User: The target is a bacterial GIY-YIG domain-containing protein.

Target sequence: MFYVYILKSKKDGLCYIGSTNDLKNRFKEHNNGSVFSTKARRPFELIYYEAYKSDHDARKREKNLKLRSKAFAQLKQRIYESLQ

Starting antibody Fv, numbered sequentially along each chain: VH: EVKLHQSGAELVNPGASVKISCKAPGYTIKKFIIEWVKQRPGHGLEWIGEIDPKSGKTNYNEKFKDKATFTADTSSNTAYMQLSSLTSDDSAVYYCAKGGFSYWGQGTTVTVSS VL: DIELTQSPSSMYASLGERVTITCKASQDVDKYINWFQQKPGKSPKTLIYHANNLGDGVPSRFSGSGSGQDYSLIISSLEFEDMGIYYCLQDYTQPYTFGGGTKLELK

Backbone model:
Amino acid sequence: MFYVYILKSKKDGLCYIGSTNDLKNRFKEHNNGSVFSTKARRPFELIYYEAYKSDHDARKREKNLKLRSKAFAQLKQRIYESLQ
Amino acid sequence: EVKLHQSGAELVNPGASVKISCKAPGYTIKKFIIEWVKQRPGHGLEWIGEIDPKSGKTNYNEKFKDKATFTADTSSNTAYMQLSSLTSDDSAVYYCAKGGFSYWGQGTTVTVSS
Amino acid sequence: DIELTQSPSSMYASLGERVTITCKASQDVDKYINWFQQKPGKSPKTLIYHANNLGDGVPSRFSGSGSGQDYSLIISSLEFEDMGIYYCLQDYTQPYTFGGGTKLELK
């Protein structure tokens, strides 16, 4: 399975969107400083994920969420409590 | 908008301790790192350290490691900083902040008497 | 520790003037520079976060730029309420450190 996930930084309160085939390990990497682009924003909370059979479908979803499109706005409404 | 509310001004004797509170409205403090900052006239702003209220994990500026102690109580939605062995150098305004320093408390003035 | 050097330390400027305040870091801080305004007797107010993002409710005349070690806060057209002290902060590497401040006075 391939996952699209949203982390929330406890440091700055902002989201990070990514995709991976190993969600547990990737979440640990973000929090242990192994990911250069996010290490200064630690610690993170995993607040949402979706699973896809196709890597292509997951990457397309990740891209659409990152573009701050209508899809991301609709998702934020669905997960309002998780974003708190 | 989330605002941080700090405890009131303190006038204390040298060698004493003081405990400053920082209350977040609602039920949000465990979702954020709380930062603590010192400001003295003529000395600018200094980062004291931070606490993760959910885990209790702390990171201190080495300069303040033996001066400040952070705690938090998630049930009361309040973070605390205790300052020990006070001297005149500890007379300052102390702030708490969150959200990458995007939201600040109103400040707590500590005055150490001579 | 990362040292932040602000320039100038103080300045006078006229209404409508473009104002630029600089912050130089002793090391690359990867755009983890924040800018604050502090008025007398008040707590700091966030203007800019992560080098160039406008804080909530901050007027659009404020902007930030820079990368690596060199950062700037820009006020495109100075207004009366912009008087105060401006600080930069790096939150890239602990201990987090502040610049020495820039006092902005209206002429």
């Amino acid at each position: 399975m391939f996952y699209v996930y949203i982390l929330k930084s406890k440091k700055d309160g902002l989201c990070y969107i990514g995709s991976t085939n190993d969600l547990k390990n990737r979440f640990k990497e973000h929090n242990n400083g192994s990911v250069f682009s996010t290490k200064a924003r630690r610690p993170f909370e995993l607040i949402y994920y979706e699973a896809y059979k196709s890597d292509h479908d997951a990457r397309k979803r990740e891209k659409n969420l990152k573009l701050r499109s209508k899809a991301f706005a609709q998702l934020k409404q669905r997960i309002y409590e998780s974003l708190q | 908008e989330v605002k941080l509310h700090q405890s009131g001004a303190e006038l204390v004797n040298p060698g004493a301790s003081v405990k400053i509170s920082c209350k977040a409205p609602g039920y949000t403090i465990k979702k954020f790192i709380i930062e603590w900052v010192k400001q003295r006239p003529g000395h600018g702003l200094e980062w004291i350290g931070e606490i993760d209220p959910k885990s209790g994990k702390t990171n201190y500026n080495e300069k303040f490691k033996d001066k400040a102690t952070f705690t938090a109580d998630t049930s009361s939605n309040t973070a605390y900083m205790q300052l020990s062995s006070l001297t005149s150098d500890d007379s300052a305004v102390y702030y708490c902040a969150k959200g990458g320093f995007s939201y600040w408390g109103q400040g707590t003035t500590v005055t150490v008497s001579s | 520790d990362i040292e932040l050097t602000q320039s100038p330390s103080s300045m006078y400027a006229s209404l409508g003037e473009r104002v630029t305040i600089t912050c130089k870091a002793s090391q690359d801080v990867d755009k983890y520079i924040n800018w604050f305004q502090q008025k007398p007797g008040k707590s700091p107010k966030t203007l800019i976060y992560h080098a160039n993002n406008l804080g909530d409710g901050v007027p659009s005349r404020f902007s930030g730029s820079g990368s690596g070690q060199d950062y700037s806060l820009i006020i495109s057209s100075l207004e009366f309420e912009d008087m105060g002290i401006y600080y930069c902060l790096q939150d890239y590497t602990q201990p987090y450190t502040f610049g020495g401040g820039t006092k902005l006075e209206l002429k």

Expert: All structures and binding effects here are computed by a model, not measured.

User: The first round is heavy-chain Lys31Trp. What happens?

Expert: Lys31 forms a salt bridge with target Glu45 and rests against Gln84. The variant ranks far worse, with no reliable binding pose. Lost charge pairing or the bulky ring could be responsible.

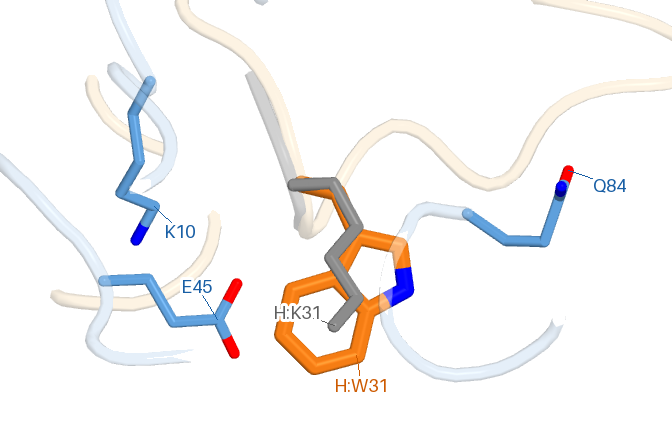
Heavy-chain Lys31Trp overlaid on the earlier pose near target Lys10, Glu45 and Gln84, with the old side chain gray, the new orange and the target blue. These views use one predicted model apiece and draw its polar contacts as dashes; the text counts only contacts that most of the models share.

User: What about heavy-chain Ser102Gly with light-chain Ile33Leu + Asn53Gln?

Expert: None of these residues consistently touches the target. The calculation strongly disfavors the combination and cannot place it confidently. The contacts don't explain why.

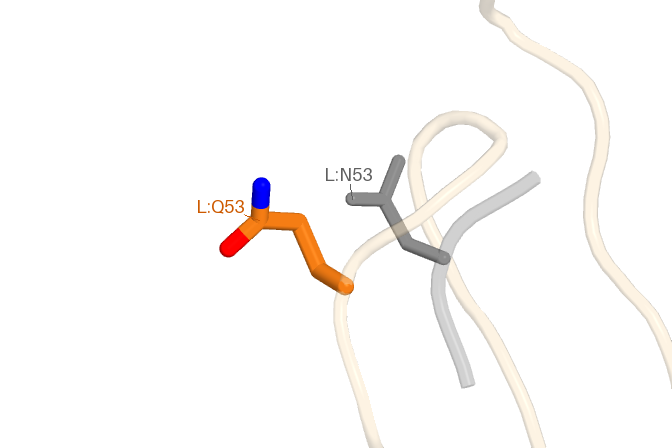
Light-chain Asn53Gln, with no target residue close enough to draw.

User: And heavy-chain Asp52Tyr with light-chain Tyr92Leu?

Expert: Asp52 pairs with target Lys10, and Tyr92 lies against target Ala40. Predicted affinity is far lower, and the pose is uncertain. Either change could be the cause.

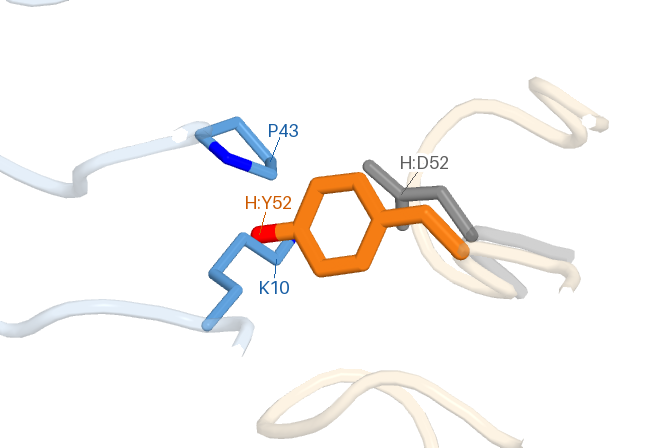
Heavy-chain Asp52Tyr overlaid on the earlier pose near target Lys10 and Pro43.

User: How does heavy-chain Lys31Gln fare?

Expert: This replaces the lysine that meets target Glu45 and Gln84. It ranks far worse, without a dependable pose. Since slender glutamine fares like tryptophan, bulk alone seems an unlikely explanation, and lysine's charge may matter.

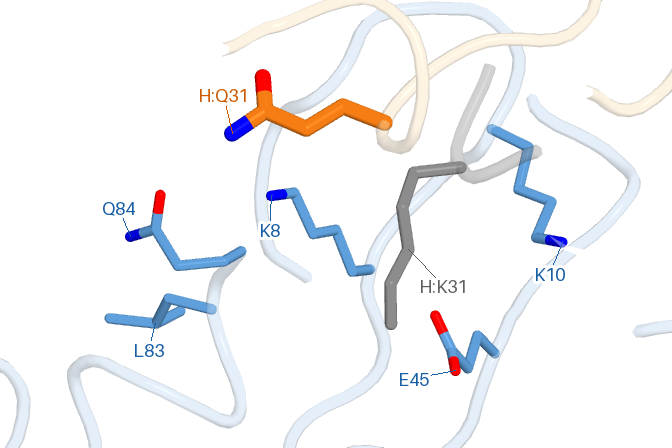
Heavy-chain Lys31Gln near target Lys8, Lys10, Glu45, Leu83 and Gln84.

User: Next is light-chain Asp30Glu + Tyr49Arg + Tyr92Met.

Expert: Asp30 grazes target Phe36, while Tyr49 and Tyr92 pack against target Leu14 and Ala40. The ranking hardly moves, so the starting design remains the running best.

Arg49 hydrogen-bonds to the target's Asp12 backbone and, like light-chain His50, packs against Asp12 and Leu14. However, Glu30 still only grazes Phe36, Met92 scarcely reaches Ala40, and heavy-chain Lys31 loses its salt bridge. Gains and losses may cancel.

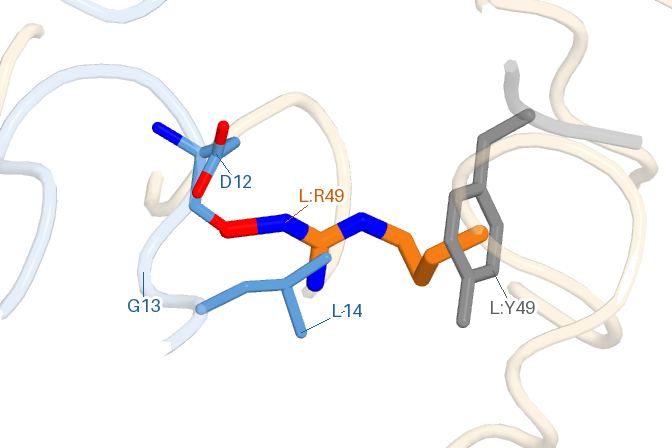
Light-chain Tyr49Arg near target Asp12, Gly13 and Leu14.

User: What about heavy-chain Lys54Arg with light-chain Asp91Glu + Tyr92Ala?

Expert: Lys54 brushes target Lys10. Asp91 brushes target Ala40, against which Tyr92 packs. These changes are predicted to destabilize the complex.

Arg54 puts positive charge near Lys10, Glu91 and Ala92 make only faint contact, and the heavy-chain Lys31 salt bridge disappears. Repulsion and lost contacts probably outweigh new ones from light-chain Tyr32 to the target's Ser37 backbone and light-chain His50 to target Asp12.

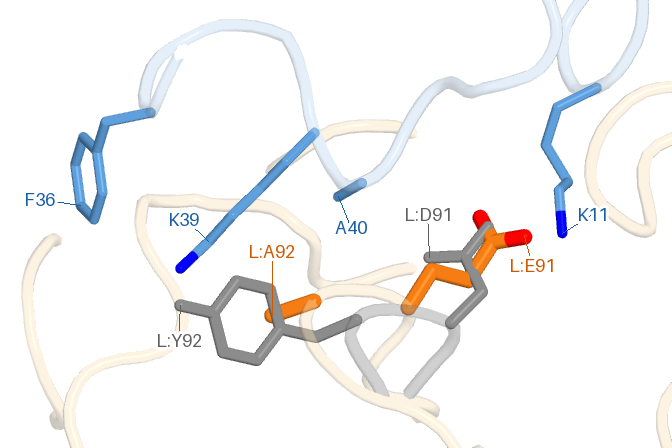
Light-chain Tyr92Ala + Asp91Glu near target Lys11, Phe36, Lys39 and Ala40.

User: And light-chain Asp30Tyr alone?

Expert: Asp30 scarcely reaches target Phe36. The variant ranks better and becomes the running best. Tyr30 packs against Phe36, and light-chain His50 gains contact with target Asp12. An aromatic ring likely suits the nonpolar phenylalanine better than a carboxylate does.

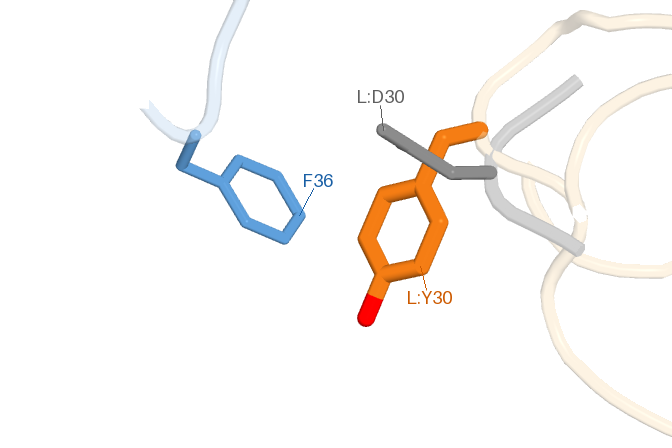
Light-chain Asp30Tyr beside target Phe36.

User: What does light-chain Tyr92Trp do on that background?

Expert: Tyr92 now only skims target Phe36, Lys39 and Ala40. Predicted affinity is about the same, so the change is not kept. Tryptophan's larger ring packs against all three, but that brings no clear gain here.

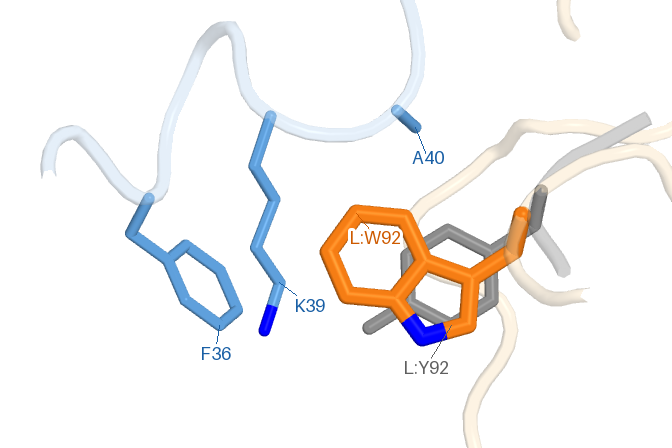
Light-chain Tyr92Trp near target Phe36, Lys39 and Ala40.

User: How about heavy-chain Asp52Tyr by itself?

Expert: Asp52 still forms its salt bridge with target Lys10. The change is strongly disfavored by the calculation, which finds no convincing pose. Tyrosine may be too bulky beside target Lys10 and Pro43, and could account for the third round's result.

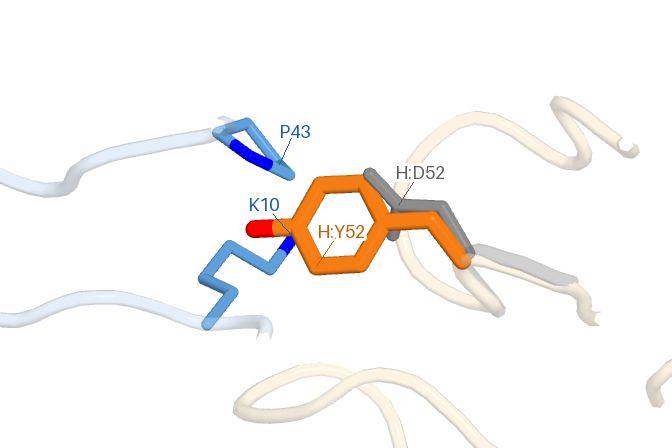
Heavy-chain Asp52Tyr overlaid on the earlier pose beside target Lys10 and Pro43.

User: Next is heavy-chain Gly100Ala + Ser102Arg with light-chain Tyr92Trp.

Expert: Gly100 shares a backbone hydrogen bond with target Lys11, Ser102 has no lasting contact, and Tyr92 skims target Phe36, Lys39 and Ala40. Predicted affinity is higher, making this the running best.

Ala100 keeps the backbone bond and packs against target Asp12, which light-chain His50 no longer does. Arg102 hydrogen-bonds to Asp12's backbone, and Trp92 packs as it did alone. Because Trp92 alone was neutral, the gain probably involves the heavy-chain changes, whose effects cannot be separated.

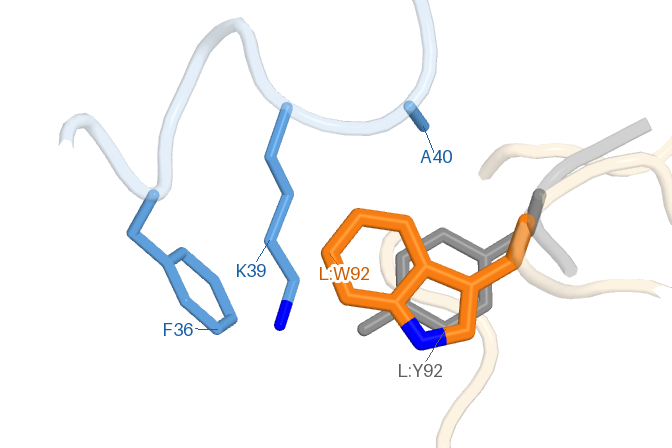
Light-chain Tyr92Trp beside target Phe36, Lys39 and Ala40.

User: What about light-chain Tyr30Ser + Tyr32Thr?

Expert: Tyr30 rests on target Phe36, and Tyr32 on target Ala40 and Arg41. The pair ranks far worse. Ser30 and Thr32 merely graze Phe36 and Ala40, respectively. Although heavy-chain Ala100 gains packing with target Lys11, the short side chains apparently cannot replace the rings' broad surfaces.

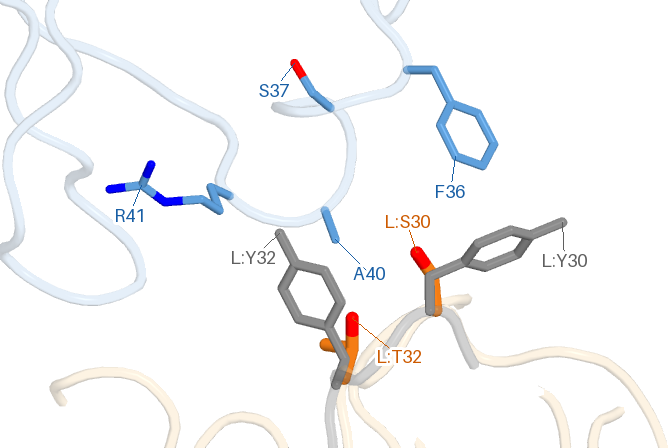
Light-chain Tyr30Ser + Tyr32Thr near target Phe36, Ser37, Ala40 and Arg41.

User: And heavy-chain Asp52Gln + Lys54Gly?

Expert: Asp52 pairs with target Lys10, which Lys54 brushes. The pair is predicted to stabilize the complex and becomes the running best.

Gln52 packs against target Pro43, while Gly54 makes no steady contact. Target Lys11 gains packing from heavy-chain Ala100 and light-chain Asp91, plus a backbone hydrogen bond with the latter. Heavy-chain Lys30 loses its bond to Lys10, and heavy-chain Glu50 its salt bridge with Lys11.

The Asp52 salt bridge is thus dispensable here. Removing positive charge near Lys10 or resettling around Lys11 may help, but neither change is isolated.

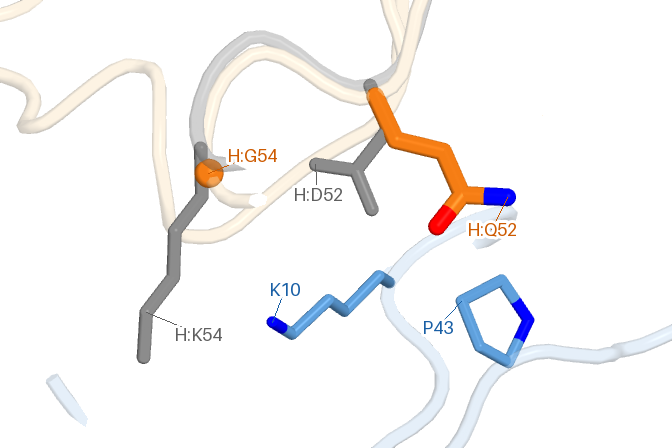
Heavy-chain Asp52Gln + Lys54Gly near target Lys10 and Pro43.

User: How does heavy-chain Phe32Gln + Gly99Gln do?

Expert: Phe32 lightly touches target Lys10, and Gly99 target Lys11 and Asp12. Predicted affinity falls sharply, with no trustworthy pose. Such faint contacts don't explain it, though these residues may shape the loops that hold the target's backbone.

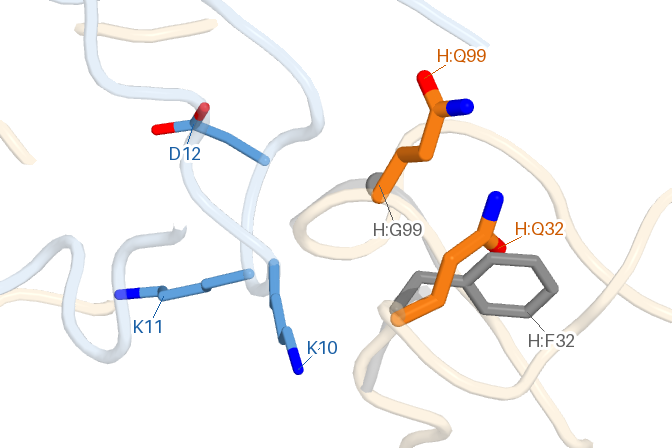
Heavy-chain Phe32Gln + Gly99Gln overlaid on the earlier pose near target Lys10, Lys11 and Asp12.

User: What about heavy-chain Lys31Arg + Arg102Thr with light-chain Trp92Asp?

Expert: Lys31 pairs with target Glu45 and both packs against Gln84 and bonds to its backbone. Arg102 bonds to target Asp12, and Trp92 covers target Phe36, Lys39 and Ala40. The calculation strongly disfavors this set, leaving the pose unresolved. Keeping position 31 positive is not enough here, though any of the changes could be responsible.

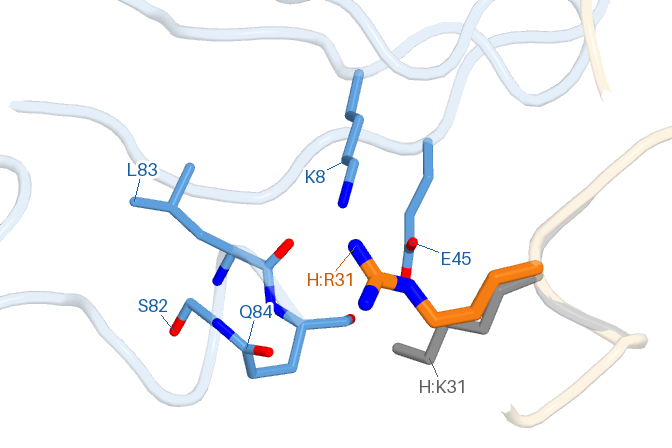
Heavy-chain Lys31Arg overlaid on the earlier pose near target Lys8, Glu45, Ser82, Leu83 and Gln84.

User: And heavy-chain Lys31Leu with light-chain Tyr49Asn + Tyr96Trp?

Expert: Lys31 holds target Glu45 and Gln84, Tyr49 grazes target Leu14, and Tyr96 hydrogen-bonds to target Lys11. This ranks far worse. Leu31 only skims target Lys10, Glu45 and Gln84, Asn49 has no steady contact, and Trp96 packs against Lys11 without the hydrogen bond. The lost polar interactions plausibly share the blame.

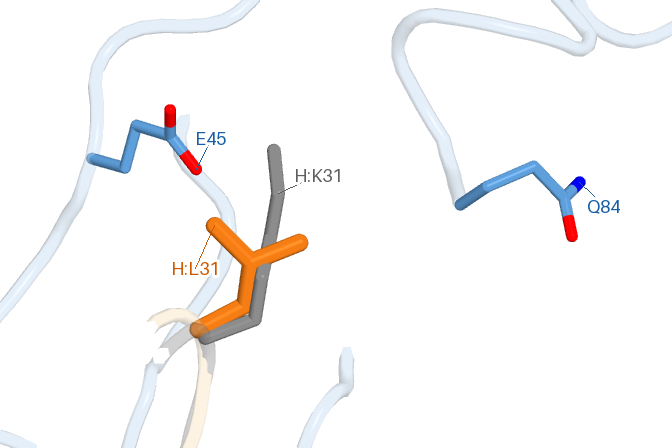
Heavy-chain Lys31Leu near target Glu45 and Gln84.

User: Which design is best overall?

Expert: The one carrying heavy-chain Asp52Gln + Lys54Gly + Gly100Ala + Ser102Arg and light-chain Asp30Tyr + Tyr92Trp. It ranks far better than the start, with a confidently predicted interface.

Final sequence: VH: EVKLHQSGAELVNPGASVKISCKAPGYTIKKFIIEWVKQRPGHGLEWIGEIQPGSGKTNYNEKFKDKATFTADTSSNTAYMQLSSLTSDDSAVYYCAKGAFRYWGQGTTVTVSS VL: DIELTQSPSSMYASLGERVTITCKASQDVYKYINWFQQKPGKSPKTLIYHANNLGDGVPSRFSGSGSGQDYSLIISSLEFEDMGIYYCLQDWTQPYTFGGGTKLELK

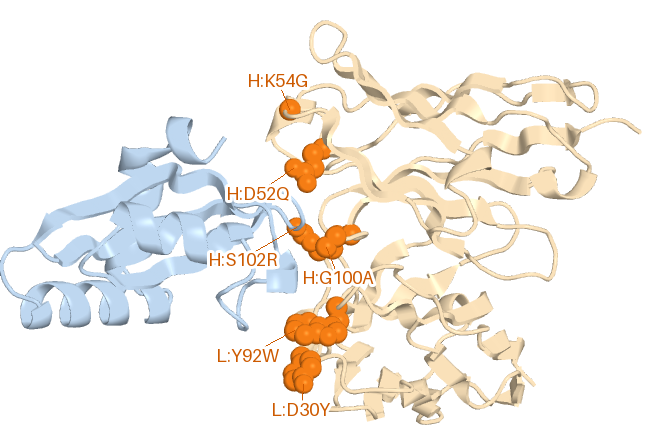
The final complex, with the target pale blue, the binder pale orange and the changed side chains as orange spheres.

User: What does this target want from a binder?

Expert: The predictions favor a close hold on the target's Lys10 to Asp12 loop. Heavy-chain Ile33 and Ala100 pair with its backbone, and heavy-chain Arg102 bonds to the backbone of Asp12. Target Lys11 takes an acidic partner in light-chain Asp91 and a hydrogen bond from light-chain Tyr96.

They also favor aromatic rings at light-chain 30 and 32 against target Phe36, Ala40 and Arg41, with tyrosine or tryptophan at light-chain 92. Lysine is preferred at heavy-chain 31, facing target Glu45 and Gln84. Near target Pro43 and Lys10, glutamine at heavy-chain 52 is favored together with glycine at 54.

The calculations argue against replacing heavy-chain Lys31, putting tyrosine at heavy-chain 52 or shrinking both light-chain Tyr30 and Tyr32. From combined changes only, they also caution against extra positive charge near target Lys10 and disturbing heavy-chain Phe32 and Gly99.